# Fitting a nanobody to the helical face of a HicA family toxin

This site on a type II toxin-antitoxin system HicA family toxin posed a problem of mixed chemistry. Its helices presented a tryptophan and several aliphatic side chains among acidic and basic groups, so a binder had to cover greasy surface without burying unpaired charges. All structures and binding outcomes here came from a structure prediction model, not from measurement.

Target sequence: MRTRPATPAEVDSWLTVLQQRGHLHHAQSGPDNTWTVQRERHSRPWTLHHPVLAMDWIEELVREIQQENPETRR

Starting nanobody: QVQLVESGGGLVQPGGSLRLSCVASGFTDDRDYLYLMGWFRQAPGKEREGLSRITSFPSGDTSYSDSVKGRFTISRDNAKNTVYLQMNSLKPEDTAVYYCARALGVRWSPSDVDYWGQGTQVTVSS

This is the structural model for those sequences.
Amino acid sequence: MRTRPATPAEVDSWLTVLQQRGHLHHAQSGPDNTWTVQRERHSRPWTLHHPVLAMDWIEELVREIQQENPETRR
Amino acid sequence: QVQLVESGGGLVQPGGSLRLSCVASGFTDDRDYLYLMGWFRQAPGKEREGLSRITSFPSGDTSYSDSVKGRFTISRDNAKNTVYLQMNSLKPEDTAVYYCARALGVRWSPSDVDYWGQGTQVTVSS
Repeated sequence: MRTRPATPAEVDSWLTVLQQRGHLHHAQSGPDNTWTVQRERHSRPWTLHHPVLAMDWIEELVREIQQENPETRR
Repeated sequence: QVQLVESGGGLVQPGGSLRLSCVASGFTDDRDYLYLMGWFRQAPGKEREGLSRITSFPSGDTSYSDSVKGRFTISRDNAKNTVYLQMNSLKPEDTAVYYCARALGVRWSPSDVDYWGQGTQVTVSS
């Protein structure tokens, strides 16, 4: 399937929403299309490089959220 | 349960325009912010192809396939739970059944879709 790759703006939108909903402890954009993300207060921070890789990471998080509550998977 | 109902298909001459609508109902999930809505199409003898999708965020982030970028525009009206596909400069190659879809996640492929509309036929012919 071919949609255009995610943009930095869309990465920002996803991380903002996920943080606001409590699925991330911290997310912040950095230079050169990087993002620092931290799942839990005591987790190691990750640096995500390039919007495509950042969206891959976000997709994994979203899939985990789906699995945590099986009844709401629909 | 989620229901997606498309409308706006039909017969149009090359170079013409159509606007598809997809009305969504039955949403009560507290995770509605995680979904994408948008459009696929399937021409005879071909696989279903993703065309465009929009996020549920207020920012309304959009994405387009190369085959339709610049000619098609996706939009949504949150008050009406409706997603639109404005199709301009239509070509015979755009002839297909067009499907509204919802997916949970960030990717737009048929395997990511959890709800499909019934499809609406678009025919571009001189």

Numbering runs sequentially along each chain, without an antibody scheme. Each variant was made from the baseline, the best design up to that point.

## 1. S109Q

Ser109 in the binder's CDR3 only grazed target Met1. The calculation favored glutamine, which joined the baseline. Gln109 hydrogen-bonded to the Met1 backbone, probably thanks to its longer reach, and binder Leu34 gained a backbone hydrogen bond to target Gln66.

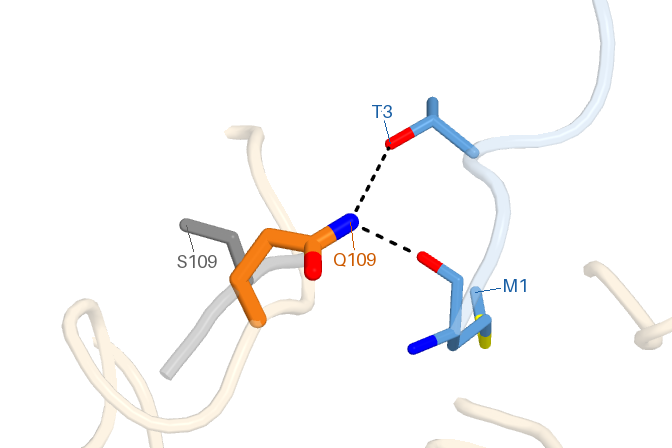
S109Q near target Met1 and Thr3, with the old side chain gray, the new one orange and target residues blue. Each close-up shows one of several predicted models, with close polar atoms joined by dashes; the text goes by what most predictions agree on, which may be fewer bonds.

## 2. F57Y and R107G

Phe57 in CDR2 lay against target Ser13, Trp14 and Val17, while Arg107 in CDR3 formed a salt bridge with target Glu59. By the model, this variant was far less likely to bind. It could not be placed reliably, and either the added hydroxyl or the loss of the arginine might have been responsible.

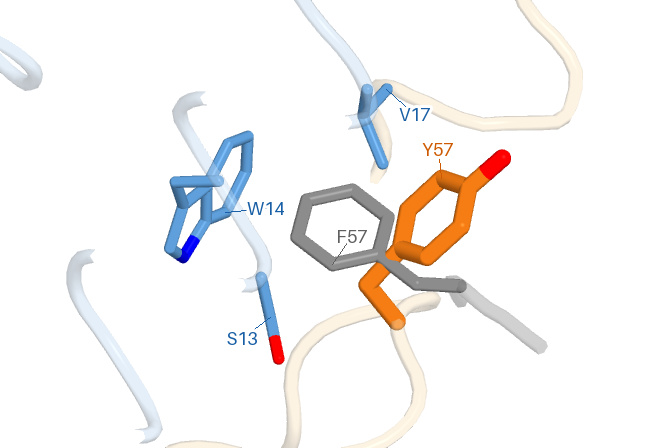
F57Y beside target Ser13, Trp14 and Val17.

## 3. R31L and P58D

Neither Arg31 in CDR1 nor Pro58 in CDR2 touched the target consistently. The pair was favored by the calculation, and both were carried forward. The binder shifted, setting Leu31 against target Ile65 and Asn69, while Asp58 found no lasting partner. Leucine plausibly offered Ile65 a better nonpolar neighbor, though this variant did not separate the substitutions.

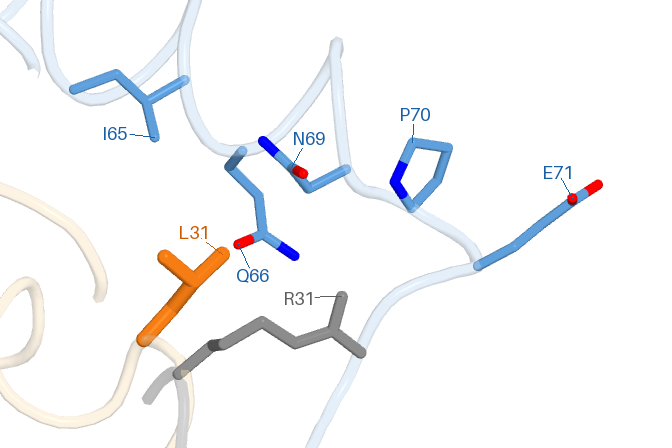
R31L near target Ile65, Gln66 and Asn69.

## 4. T28S, Y33F and Q109D

In CDR1, Thr28 brushed target Arg73, and Tyr33 rested on target Val17, Arg21 and His23, hydrogen-bonding to the histidine. Gln109 by now had no stable contact. The calculation strongly disfavored the combination. Phe33 kept the packing and added target Leu18 but lost the hydrogen bond, and Ser28 and Asp109 engaged nothing steadily. The missing hydroxyl was one possible cause.

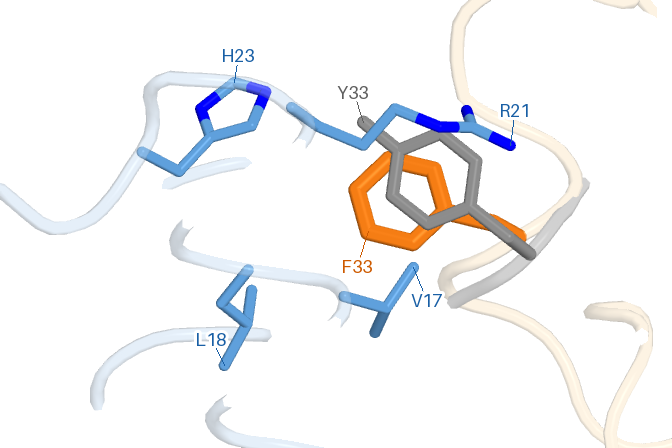
Y33F among target Val17, Leu18, Arg21 and His23.

## 5. Y33F and V106T

Tyr33 held its hydrogen bond to target His23. Val106 in CDR3 nestled against target Trp14, Met55 and Glu59, its backbone bonding to the glutamate. Binding became much less likely, by the model, and no trustworthy pose emerged. Removing a paired hydroxyl and adding one at a largely nonpolar spot could both have been costly.

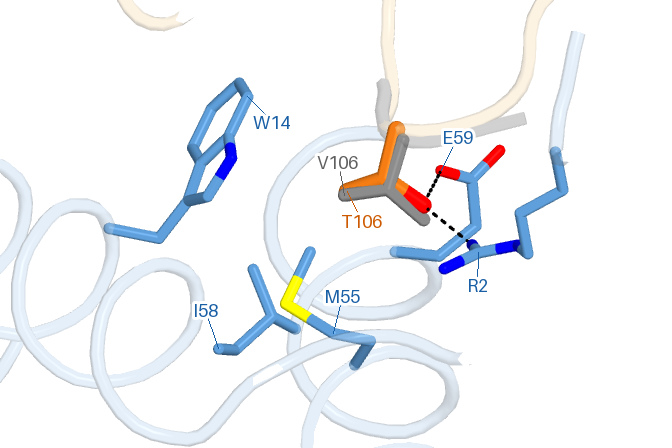
V106T near target Trp14, Met55, Ile58 and Glu59.

## 6. L31R

Binder Leu31 lay against target Ile65 and Asn69. Restoring arginine, with Asp58 retained, was heavily disfavored by the calculation. Arg31 only skimmed Asn69, the binder moved, and its Leu34 and Leu104 left target Val62. This isolated the value of Leu31, which probably secured CDR1 at the end of the helix.

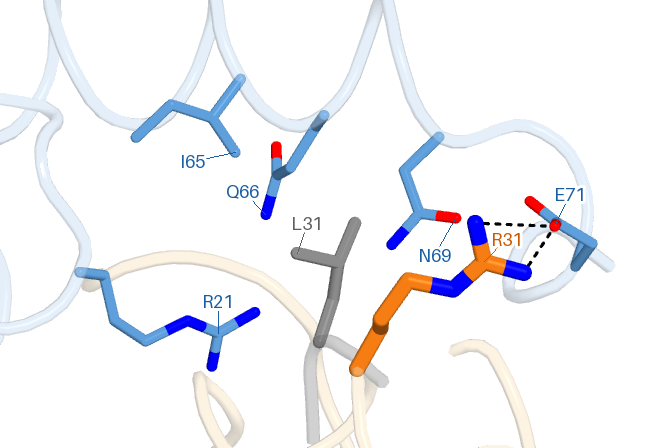
L31R near target Ile65, Gln66 and Asn69.

## 7. R102D, G105Y and W108H

In CDR3, Arg102 sat near the like-charged target Arg73, Gly105 lightly touched target Trp14, Glu59 and Val62, and Trp108 grazed target Thr3. The model rated this variant far less likely to bind. With no dependable pose, the cause stayed uncertain, although tyrosine may not have fitted in the glycine's space.

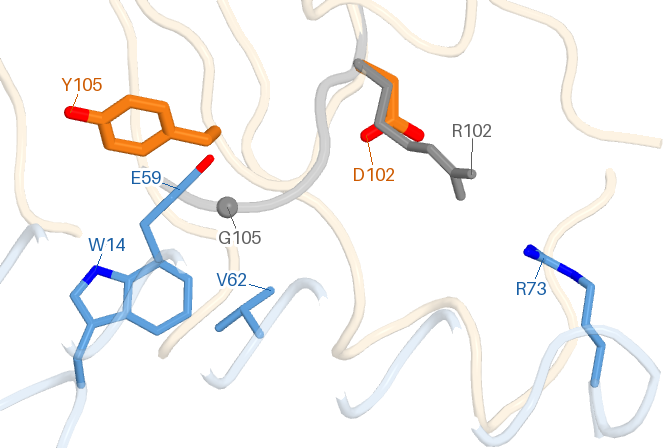
G105Y and R102D laid onto the baseline pose, with target Trp14, Glu59, Val62 and Arg73.

## 8. F57P, V106T and R107S

Binder Phe57 and Val106 both leaned on target Trp14, and binder Arg107 paired with target Glu59. The calculation disfavored this set. Pro57 lost the aromatic ring's contacts, Thr106 hydrogen-bonded to target Arg2 and Glu59, and Ser107 met Arg2. Binder Asp58 also gained a salt bridge with target Arg21. These additions apparently did not repay the lost packing and Glu59 ion pair.

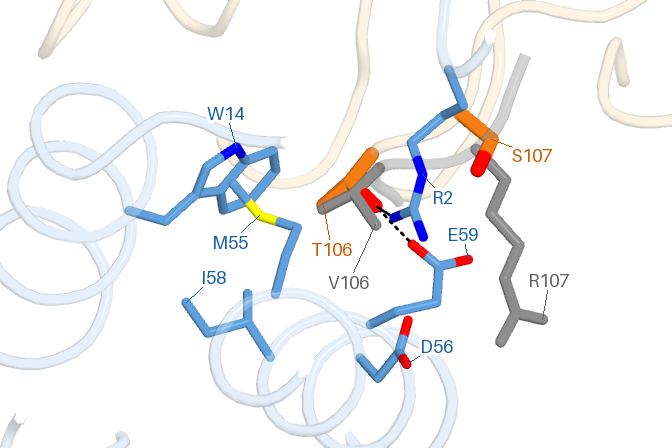
V106T and R107S near target Arg2, Trp14, Met55 and Glu59.

## 9. V106P and R107L

Both binder residues held target Glu59, Val106 through a backbone hydrogen bond and Arg107 through a salt bridge. Replacing them made binding far less likely, by the model. No pose was convincing, but proline lacks a backbone NH and leucine lacks a charge, so both links may have gone.

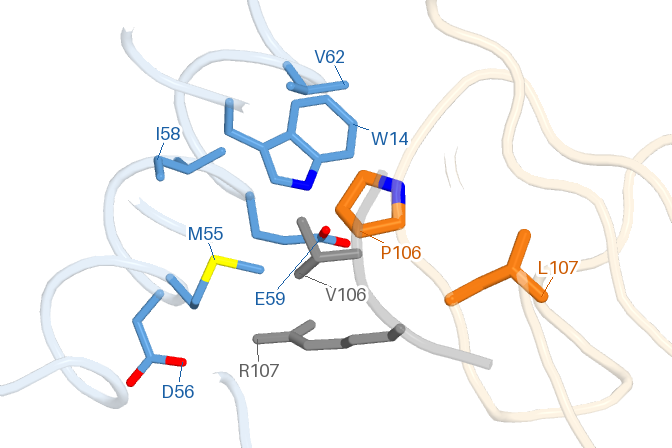
V106P and R107L laid onto the baseline pose, near target Trp14, Met55, Asp56 and Glu59.

## 10. D30E, Y35S and R107Y

In CDR1, Asp30 had no regular partner and Tyr35 hydrogen-bonded to target Gln66. Arg107 paired with target Glu59 but also lay near target Arg63. This variant was more likely to bind, by the model, and all three substitutions entered the baseline.

Glu30 reached target Asn69 with a hydrogen bond, despite nearing target Glu71, while Ser35 lost contact. Tyr107 lay against target Asp56 and Glu59 and hydrogen-bonded to Asp56. A neutral ring might suit these acids while avoiding repulsion from Arg63, but the gain belonged to the trio.

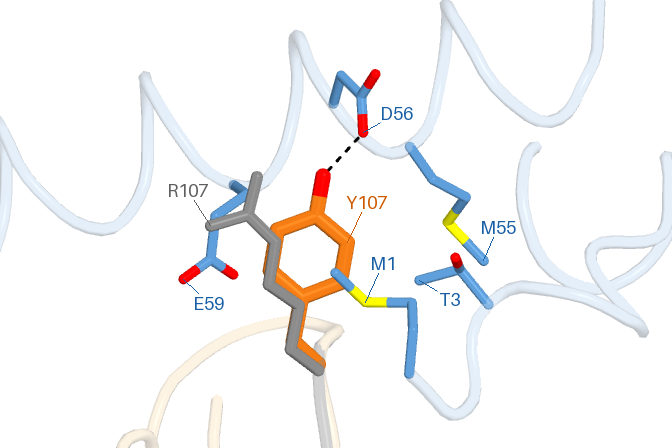
R107Y near target Met55, Asp56 and Glu59.

## 11. E30F, W108E and Q109Y

Binder Glu30 bonded to target Asn69, Trp108 had no persistent contact, and Gln109 again bonded to the backbone of target Met1. The calculation came out strongly against the variant and gave no reliable pose. Losing two hydrogen-bonding side chains was one possible explanation.

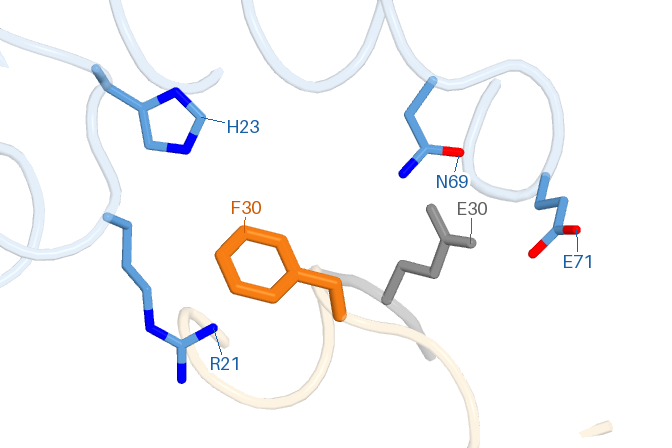
E30F laid onto the baseline pose, near target Arg21, His23, Asn69 and Glu71.

## 12. R53D and F57L

In CDR2, Arg53 formed a salt bridge with target Glu10, and Phe57 covered target Ser13, Trp14 and Val17. The model found this pair much less likely to bind and could not settle on a pose. Aspartate probably turned attraction to Glu10 into repulsion, and leucine may have covered the helix less well.

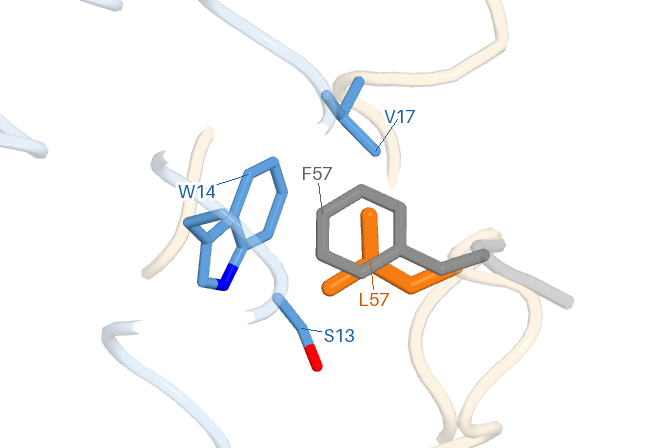
F57L beside target Ser13, Trp14 and Val17.

## 13. D114L

Asp114 in CDR3 made no sustained contact with the target. Leucine here was sharply disfavored by the calculation. It just brushed target Gln66, while binder Asp29 and Leu31 lost their respective contacts with target Thr72 and Gln66. The contacts at position 114 did not explain so large an effect.

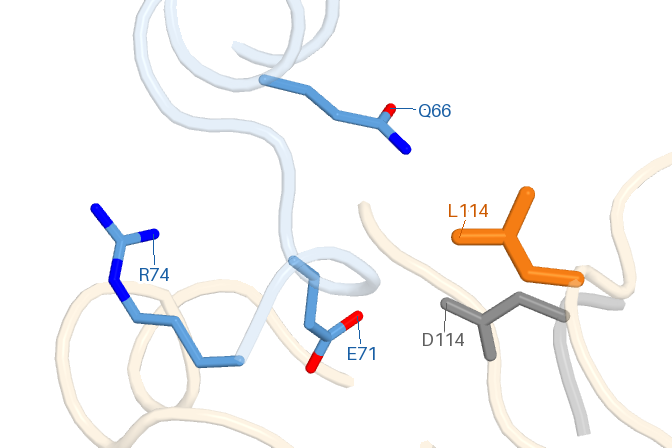
D114L near target Gln66, Glu71 and Arg74.

## 14. Y107S

Binder Tyr107 rested on target Asp56 and Glu59 and bonded to Asp56. With serine, the nanobody was far less likely to bind, by the model. Ser107 hydrogen-bonded to Glu59, but the pose shifted and binder Val106 lost its backbone bond to that residue. A hydroxyl without the ring's reach and surface seemed insufficient.

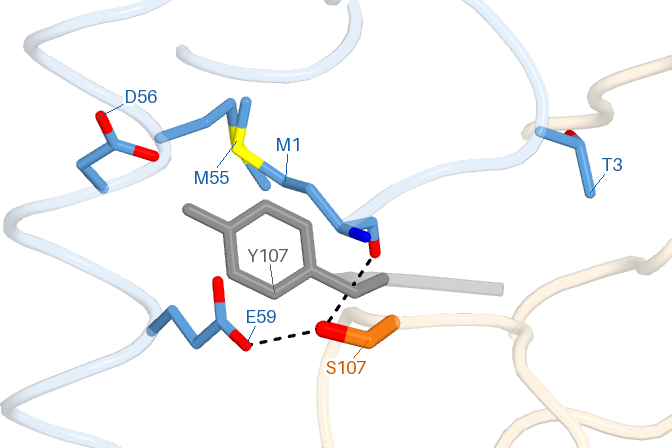
Y107S near target Met55, Asp56 and Glu59.

## 15. Y107M

The same tyrosine, lying across target Asp56 and Glu59, was changed to methionine. The calculation disfavored this by a wide margin. Met107 found no steady partner, and binder Val106 came off target Trp14 and Met55. A flexible nonpolar chain was probably a poor match for this acidic patch.

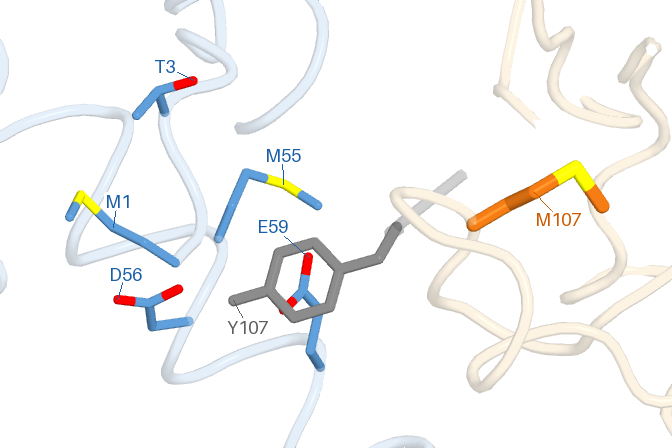
Y107M near target Met55, Asp56 and Glu59.

## 16. D29M and D61L

Asp29 in CDR1 touched target Thr72, while Asp61 in CDR2 lay against target Glu10 and hydrogen-bonded to target Ser13. By the model, binding was much less likely. Met29 lost contact, Leu61 touched both partners without the hydrogen bond, and a shift in pose took binder Leu31 off target Ile65 and Gln66. Either substitution could have unsettled the fit.

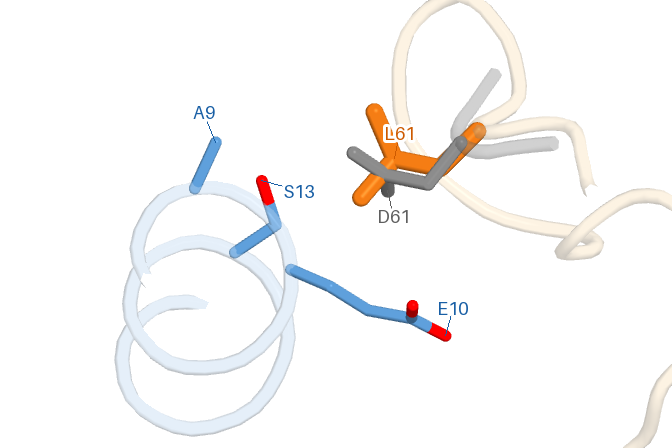
D61L beside target Ala9, Glu10 and Ser13.

## What this target wants from a binder

The best design was variant 10, carrying D30E, R31L, Y35S, P58D, R107Y and S109Q. By the model, it was far more likely to bind than the starting nanobody, and its interface was predicted with confidence.

Final sequence: QVQLVESGGGLVQPGGSLRLSCVASGFTDELDYLSLMGWFRQAPGKEREGLSRITSFDSGDTSYSDSVKGRFTISRDNAKNTVYLQMNSLKPEDTAVYYCARALGVYWQPSDVDYWGQGTQVTVSS

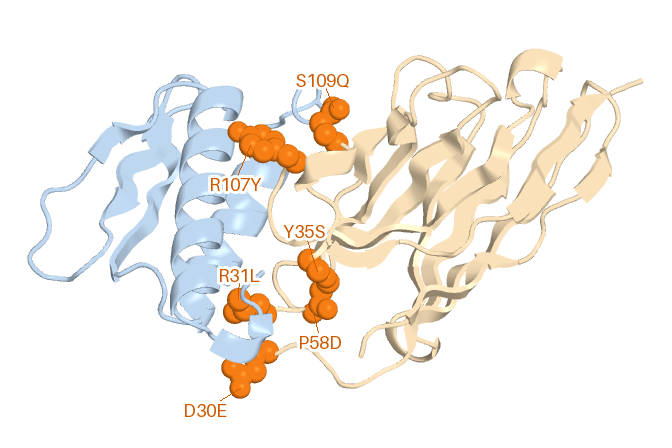
The final complex, with the target pale blue, the binder pale orange and side chains that differ from the start as orange spheres.

The predictions favored nonpolar cover around target Trp14, supplied by binder Leu34, Phe57 and Val106. The clearest preferences came from single substitutions: leucine over arginine at binder position 31, against target Ile65; tyrosine over serine or methionine at 107, against target Asp56 and Glu59; and glutamine over serine at 109, reaching target Met1.

Around that core, the favored designs kept polar partners matched: binder Tyr33 with target His23, binder Arg53 with target Glu10, and binder Ser59 and Asp61 with target Ser13. The calculation disfavored variants that changed Tyr33, Arg53, Phe57, Asp61 or Val106, or enlarged Gly105, although those changes were only tested in combination. It also disfavored leucine in place of binder Asp114, so a residue without a target contact was not necessarily free to change.